Designing a minibinder for RimP

The target is ribosome maturation factor RimP from Synechococcales.

Target sequence: MAHPPLEPIEALASATAQSLGFLMESVVLHSHRAPQALIVAVRKGDGSDVNLDDCASFSQAFGEALETGELLTGAYVLEITSPGLGDVLQQDRDFRSFRGFPVCVRQRDAKGGEIQREGTLLGRDADAVELNLRGRIQRIPRSDVLEVRLTSPSA

Starting binder: MEDNEMEIRIRLNILTVFSLRFKKDKKGKWHLIEAEAESAGGYDIEEKFRRAVEFGLKWAKSR

In silico complex, binder last:
């Protein structure tokens, strides 16, 4: 039996998202893994991050649709995520909660361009975001910070 | 993972994933058989995980 094409699965994910008021951002099928893995990234209709309840609602509807359509056979993993915005630190509690984790800070440089710095998050106070960059403390003024995002740890 | 099983993974960010594994019995009913949290960071993780487990139990019942 040939592997199921991604197009019908992607169409089903898009239709499910639309029916619930979500925006489907991407679908990735790893059909050669054991078990197969289907990864769907969604956002709320207003562009904001989905929460746990949103993921649950999408999973319920999409999982049922997949079973009814018999688009996947055998064991599989359905992963629901909201890419990007869930990795962005915005509130003070985010900066407290992720102390010690790798982050990327996108910042404005002196000429109005952008540069990025990766390091271990030490925190954020009223004046600056603080990183440990290979054992050296760097303070980036909050006025220069455009975005702070969680990153994957280096090997 | 057996052919009568499936897993739902809810990824909150690159560091935090809740995994719910389900098994379909011979009568065709789904059961939540395993729940797991993977997280490198952690405020509210225990409460969010509890809510994820509650979702899994409801999902299985509705099938």
């Amino acid at each position: 039996m040939a592997h199921p094409p991604l197009e019908p699965i992607e169409a089903l994910a898009s239709a499910t998202a639309q029916s619930l008021g979500f925006l489907m951002e991407s679908v990735v099928l790893h059909s050669h893994r054991a078990p197969q893995a289907l990864i769907v990234a969604v956002r709320k209709g207003d562009g904001s991050d989905v929460n746990l309840d949103d993921c649950a609602s999408f999973s319920q509807a999409f999982g049922e649709a997949l079973e009814t359509g018999e688009l996947l056979t055998g064991a599989y993993v359905l992963e629901i995520t909201s890419p990007g915005l869930g990795d962005v630190l915005q509130q003070d509690r985010d900066f407290r909660s992720f102390r010690g984790f790798p982050v990327c800070v996108r910042q404005r440089d002196a000429k109005g361009g952008e540069i990025q710095r990766e390091g271990t998050l030490l925190g954020r106070d009223a004046d600056a975001v603080e990183l440990n960059l290979r054992g050296r403390i760097q303070r980036i003024p909050r006025s220069d910070v455009l975005e702070v995002r969680l990153t994957s740890p280096s090997a | 993972m057996e052919d009568n099983e499936m897993e739902i993974r809810i990824r909150l960010n690159i560091l935090t994933v809740f995994s719910l594994r389900f098994k379909k019995d011979k009568k065709g009913k789904w059961h939540l058989i395993e729940a797991e949290a993977e997280s490198a960071g952690g405020y509210d993780i225990e409460e969010k995980f509890r809510r994820a487990v509650e979702f899994g139990l409801k999902w299985a019942k509705s099938r």

Every structure and change in binding described here is a computed prediction, with nothing measured experimentally.

Q: The binder's Phe55 rests on Ala56 and Ser59 of a target helix, while its Glu2 grazes target Ala75. What do E2K and F55N do?

A: They bring a large predicted loss, and the binder can no longer be placed reliably. Losing the aromatic cover over the helix is a plausible cause, though the charge reversal may contribute. The starting binder remains the current lead.

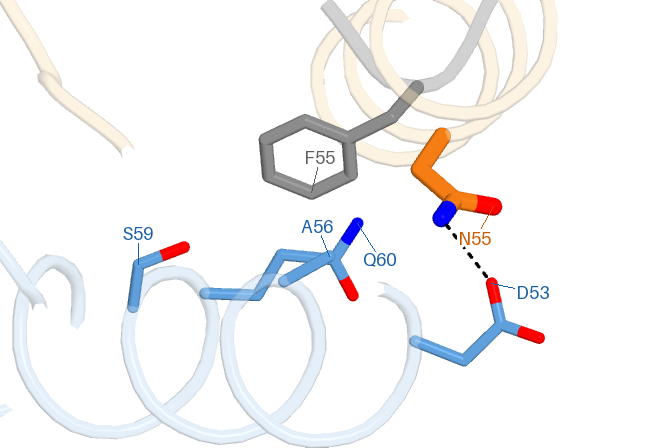
F55N near target Asp53, Ala56, Ser59 and Gln60, with the old side chain gray, the new one orange and target residues blue. Throughout, dashed lines are the polar contacts of just the one model drawn; the text follows the consensus of the predictions, so the two can differ.

Q: Binder Glu7 and Arg11 pair through their backbones with a target strand, and Arg11 forms a salt bridge to target Glu79. How do E7Q and R11Q fare?

A: Predicted binding is reduced. Both glutamines keep the strand pairing, but neutral Gln11 loses the salt bridge and a hydrogen bond to target Thr81, which may explain the drop.

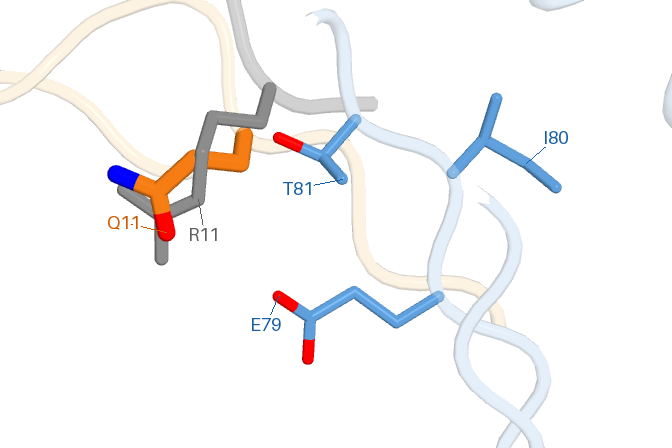
R11Q beside target Glu79, Ile80 and Thr81.

Q: What about E5M and F55I, which replace a glutamate skimming target Ala75 and Tyr76 and the ring on target Ala56 and Ser59?

A: This candidate scores below the current lead. Ile55 contacts target Leu52, Asp53 and Ala56 but misses Ser59, while Met5 hardly engages. A branched side chain may cover this helix less well than a flat ring.

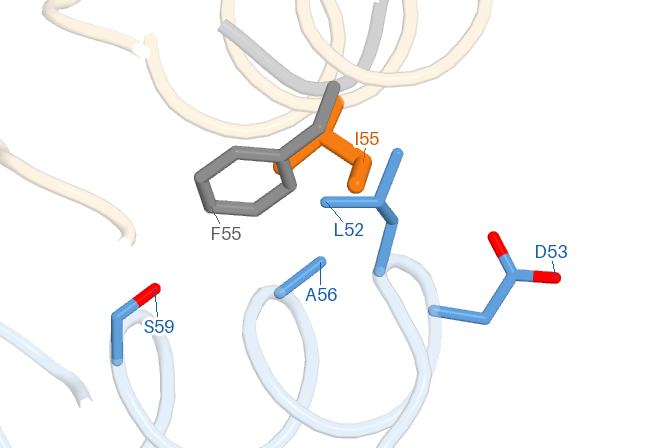
F55I with target Leu52, Asp53, Ala56 and Ser59.

Q: Binder Leu15 nestles against target Phe98, Phe101 and Leu150, and binder Arg51 pairs with target Asp53. What follows from L15S and R51N?

A: The binder is less likely to bind, by the model. Ser15 touches only target Pro153, and Asn51 makes no salt bridge. Either the lost hydrophobic packing or the lost charge pair could be responsible.

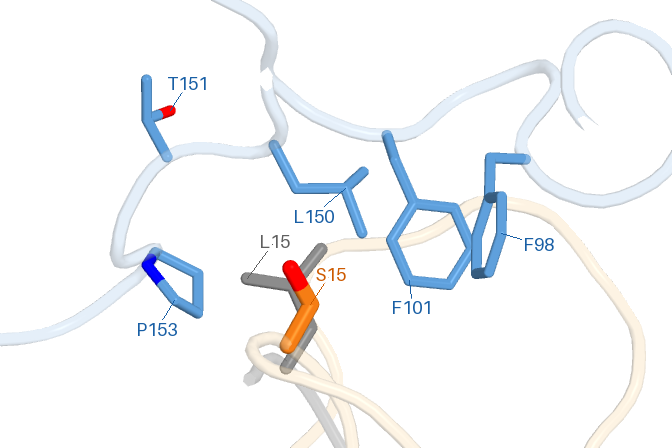
L15S among target Phe98, Phe101, Leu150 and Pro153.

Q: Binder Tyr43 leans on target Phe98, and binder Lys48 just reaches target Leu52. Do Y43T and K48W matter?

A: Predicted binding is essentially unchanged, and neither mutation is kept. Thr43 and Trp48 merely brush target Arg96 and Arg93, respectively, suggesting that the tyrosine's packing is dispensable in this design.

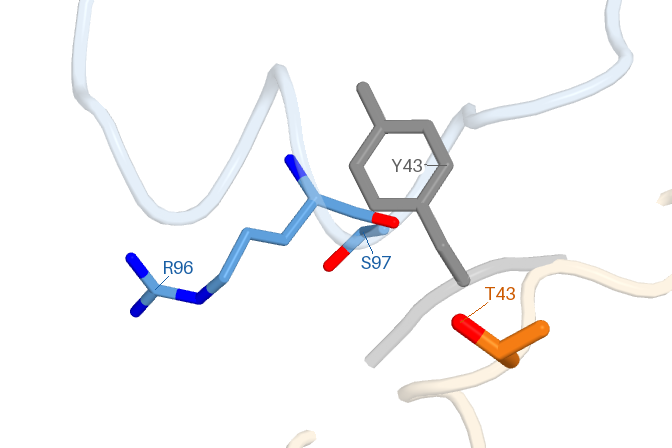
Y43T near target Arg96 and Ser97, with the old binder overlaid on the new pose.

Q: What if L12V, at a strand position lightly touching target Gly86, accompanies R51N, at the salt bridge to target Asp53?

A: The pair is predicted to be severely damaging, leaving no dependable bound structure. Both candidates carrying R51N have lost ground, which points toward the salt bridge, although neither isolates it.

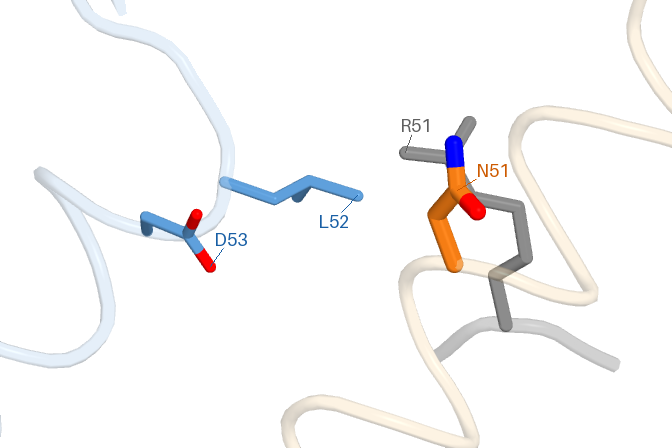
R51N beside target Leu52 and Asp53.

Q: Binder Leu15 sits on target Phe98, Phe101 and Leu150, and binder Arg63 makes a salt bridge with target Glu64. What comes of L15F and R63I?

A: The result is a predicted gain, and both mutations enter the current lead. Phe15 contacts target Phe101, Pro102 and Leu150, while Ile63 still lies against target Glu64. The larger ring may suit the hydrophobic patch, but the credit could belong to either mutation.

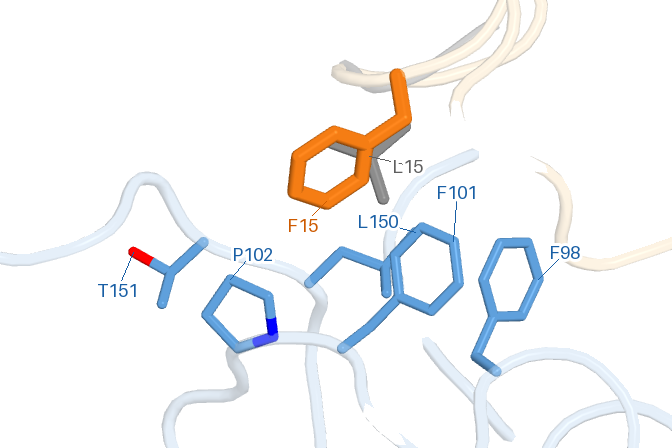
L15F among target Phe98, Phe101, Pro102 and Leu150.

Q: In the binder's loops, Asp3 touches target Gly74 and Ala40 touches target Phe101. How do D3E and A40Y compare?

A: They are predicted to be tolerated, with no clear advantage, and are not adopted. Each new residue keeps the same partner, so the extra bulk apparently finds little to do.

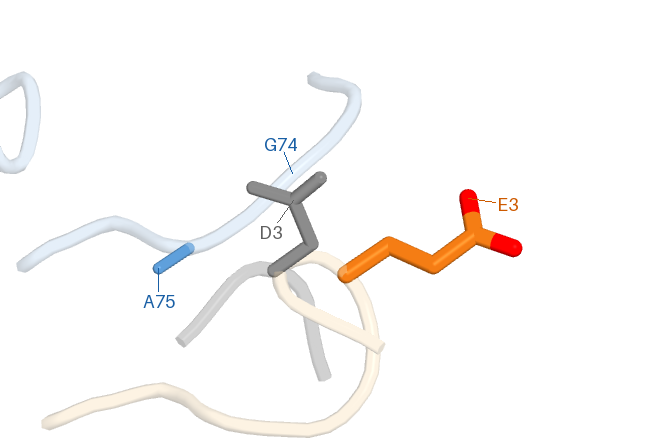
D3E beside target Gly74 and Ala75.

Q: F15P alters the ring on target Phe101, Pro102 and Leu150, and R51I alters the arginine on target Leu52 and Asp53. What happens?

A: Predicted binding is sharply reduced, with no trustworthy placement of the binder. Proline removes the aromatic surface and constrains the loop, while isoleucine cannot pair with an aspartate. Both could hurt.

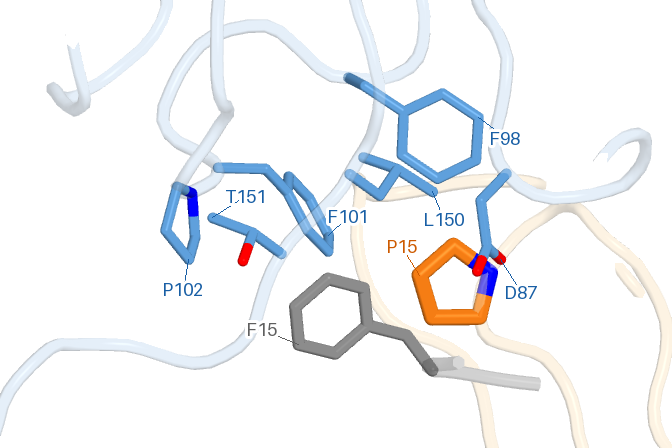
F15P overlaid on the earlier pose, near target Phe98, Phe101, Pro102 and Leu150.

Q: Binder Glu2 grazes target Ala75, and binder Asp3 rests on target Gly74. What does reversing their charges with E2R and D3K do?

A: The candidate scores far below the current lead. Both new residues make only glancing contact, and binder Met1 loses its packing on target Pro35 and Tyr76. The added positive charge may unsettle the binder's N-terminus.

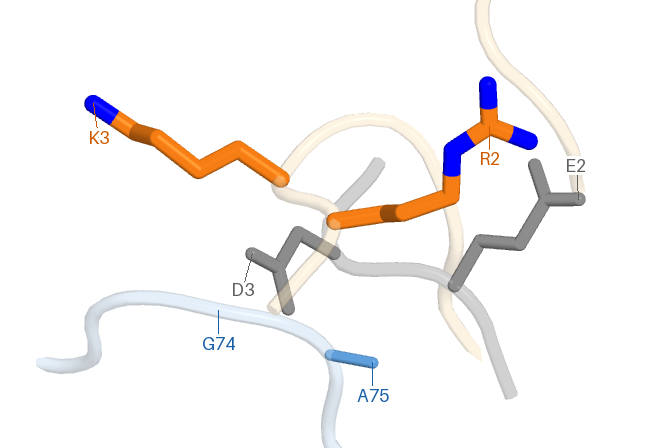
D3K and E2R near target Gly74 and Ala75.

Q: Binder Asn13 contacts target Asp87 and Leu150, and binder Ala40 contacts target Phe101. What is the effect of N13H and A40G?

A: Predicted binding is improved, so both join the current lead. His13 lies against target Phe98 and Phe101, Gly40 makes little contact, and binder Phe15 shifts from target Phe101 toward Ser152 and Pro153. Histidine's ring may suit the aromatic patch while glycine makes room, though their effects cannot be separated.

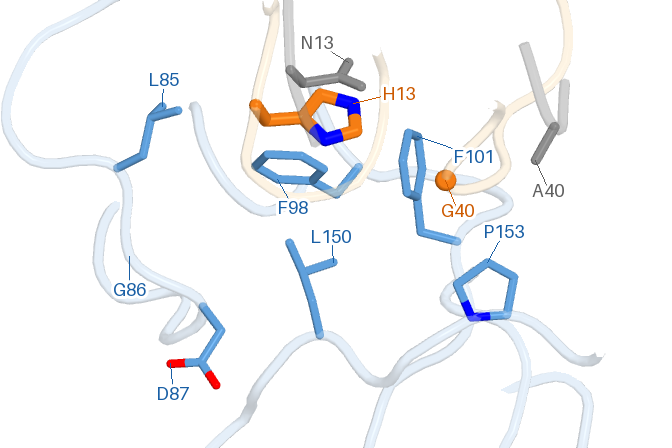
N13H and A40G with target Asp87, Phe98, Phe101 and Leu150.

Q: Binder Arg9 lies across target Val77 and Glu79, while binder Asp3 now only skims target Gly74 and Ala75. How do D3N and R9I perform?

A: They produce a large predicted loss. Ile9 preserves the strand pairing and Asn3 stays peripheral, but binder Ile10, Arg11 and His13 each lose some packing. Removing a positive charge near target Glu79 may be part of the cost.

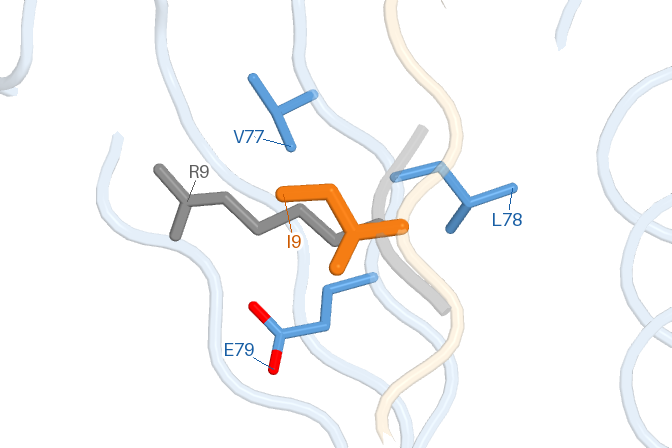
R9I against target Val77, Leu78 and Glu79.

Q: Binder Tyr43 now sits on target Arg99 and Gly100, whereas binder Asp44 has no consistent partner. What about Y43E and D44L?

A: By the model, this candidate is less likely to bind. Neither new residue settles on the target, and binder Gly42 loses its backbone hydrogen bond to target Gly100. The original residues may help position this loop.

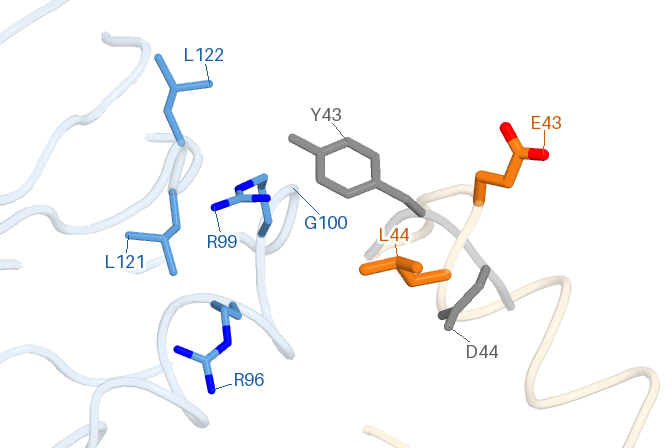
Y43E and D44L near target Arg96, Arg99 and Gly100.

Q: With binder Asp3 brushing target Gly74 and Ala75, and binder Met6 against target Tyr76, what do D3E and M6I change?

A: The candidate scores about level with the current lead and is set aside. Glu3 adds a backbone hydrogen bond to target Ala75, and Ile6 keeps the tyrosine contact, so another hydrophobic side chain seems acceptable there.

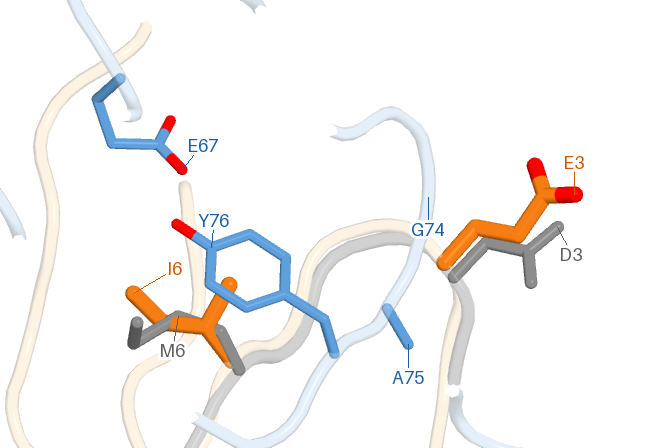
D3E and M6I with target Gly74, Ala75 and Tyr76.

Q: Binder Phe55 covers target Ala56, Ser59 and Gln60, and binder Ile63 meets target Glu64. Where do F55W and I63R lead?

A: Together they are predicted to be damaging. Trp55 adds a hydrogen bond to the backbone of target Ala56, and Arg63 a salt bridge to target Glu67. However, binder Trp59 loses its hydrogen bond to target Gln60 and its contact with Gly63, perhaps displaced by bulkier neighbors.

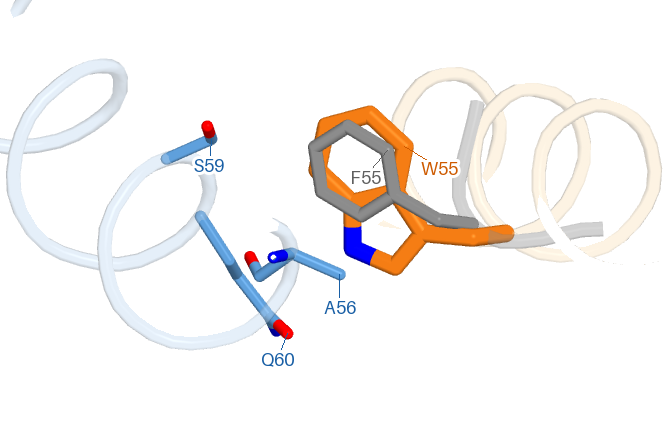
F55W over target Ala56, Ser59 and Gln60.

Q: Binder Ile8 lightly touches target Ser59 and Leu78, while binder Arg11 engages target Glu79, Ile80, Thr81 and Leu85. What do I8D and R11L do?

A: Predicted binding falls steeply, and no reliable complex emerges. Leucine cannot make the salt bridge, and aspartate puts a charge in a probably nonpolar spot, so either could disrupt the paired strand.

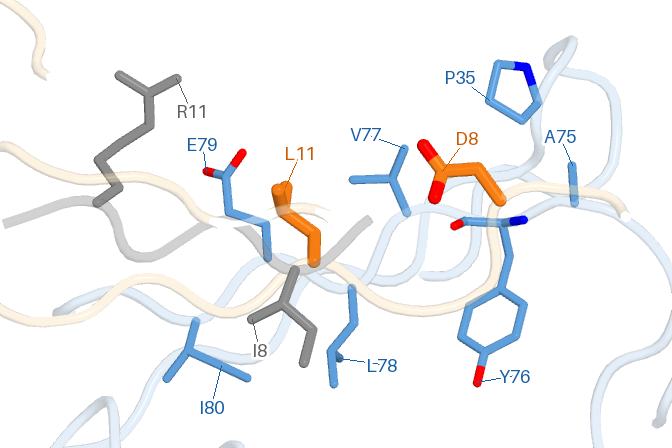
R11L and I8D overlaid on the earlier pose, along target Tyr76 through Ile80.

Q: What happens with E5L, at a glutamate skimming target Gly74 through Tyr76, plus R9Q, at the arginine across target Val77 and Glu79?

A: The candidate is much less likely to bind, by the model. Contacts hardly change and do not explain this. As with R9I, though, a positive charge near target Glu79 is gone.

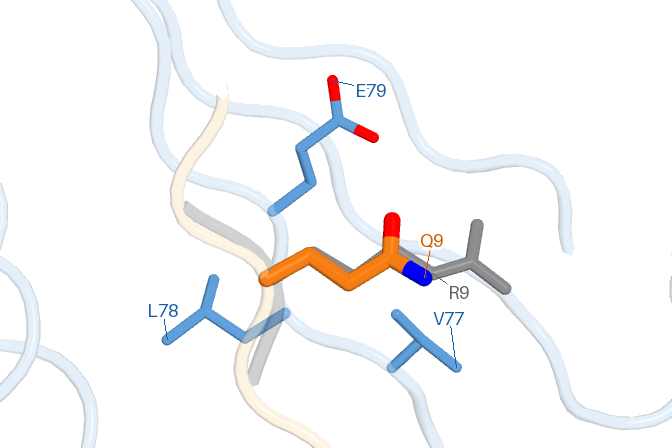
R9Q against target Val77, Leu78 and Glu79.

Q: Binder Glu2 grazes target Ala75, and binder Arg51 touches target Leu52 while pairing with Asp53. How do E2M and R51F fare?

A: They score far below the current lead. Met2 stays peripheral, and Phe51 rests on target Leu52, Asp53 and Ala56. The salt bridge disappears, as does binder Gly42's hydrogen bond, suggesting that hydrophobic contact is a poor substitute for the charge pair.

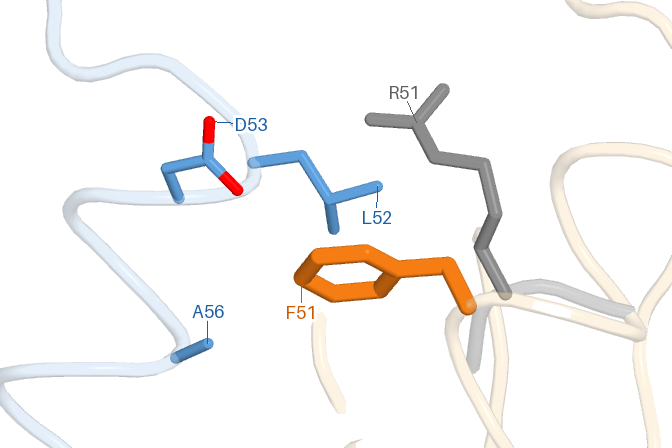
R51F with target Leu52, Asp53 and Ala56.

Q: Binder Phe15 lies along target Leu150 through Pro153, and binder Glu5 skims target Gly74 through Tyr76. What results from E5A and F15Y?

A: A large predicted loss follows. Tyr15 hydrogen bonds to the backbone of target Thr151 and Ala5 pairs with target Tyr76, but binder Arg11 loses its hydrogen bond to target Thr81 and its contact with Leu85. Accommodating the hydroxyl may shift the strand, though E5A could also be responsible.

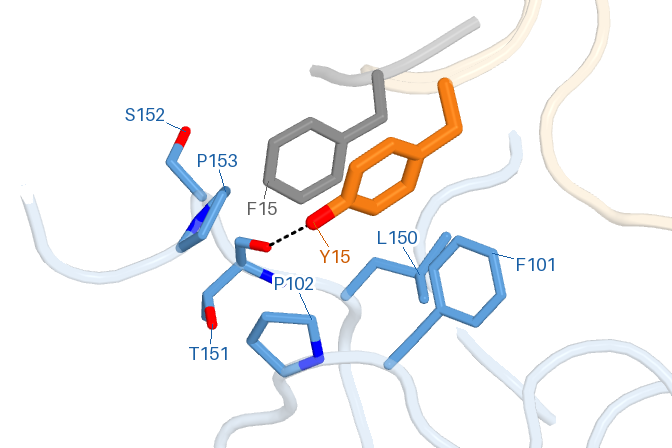
F15Y among target Phe101, Leu150, Thr151 and Pro153.

The best design carries L15F, R63I, N13H and A40G. By the model, it is far more likely to bind than the starting binder, and its interface is predicted with confidence.

Final binder: MEDNEMEIRIRLHIFTVFSLRFKKDKKGKWHLIEAEAESGGGYDIEEKFRRAVEFGLKWAKSI

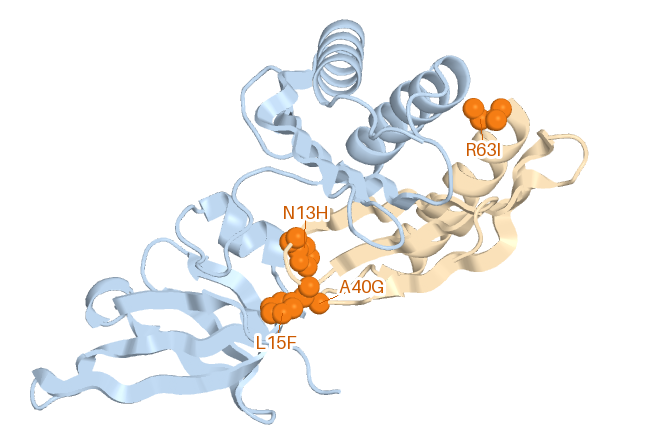
The final complex, with the target pale blue, the binder pale orange and side chains that differ from the start as orange spheres.

The predictions favor a binder strand, residues 7 to 11, that pairs with target Tyr76 through Ile80. They also favor positive side chains by the target's acidic residues: binder Arg9 and Arg11 near target Glu79, and binder Arg51 at target Asp53. Every candidate replacing one of these arginines shows a predicted loss, although mutations always come in pairs, so individual roles remain inferences.

Around that strand, the predictions favor rings of the right size: binder His13 on target Phe98 and Phe101, binder Phe15 along target Leu150 through Pro153, and binder Phe55 and Trp59 on the target helix. The binder's small Gly40 and hydrophobic Ile63 accompany them, and its Gly42 bonds to target Gly100.

They argue against small polar residues at binder positions 15 and 55, and against enlarging those rings, even when that adds a hydrogen bond. Binder Glu2 and Glu5 also deserve caution: they scarcely touch the target, yet every candidate that replaces either has reduced predicted binding.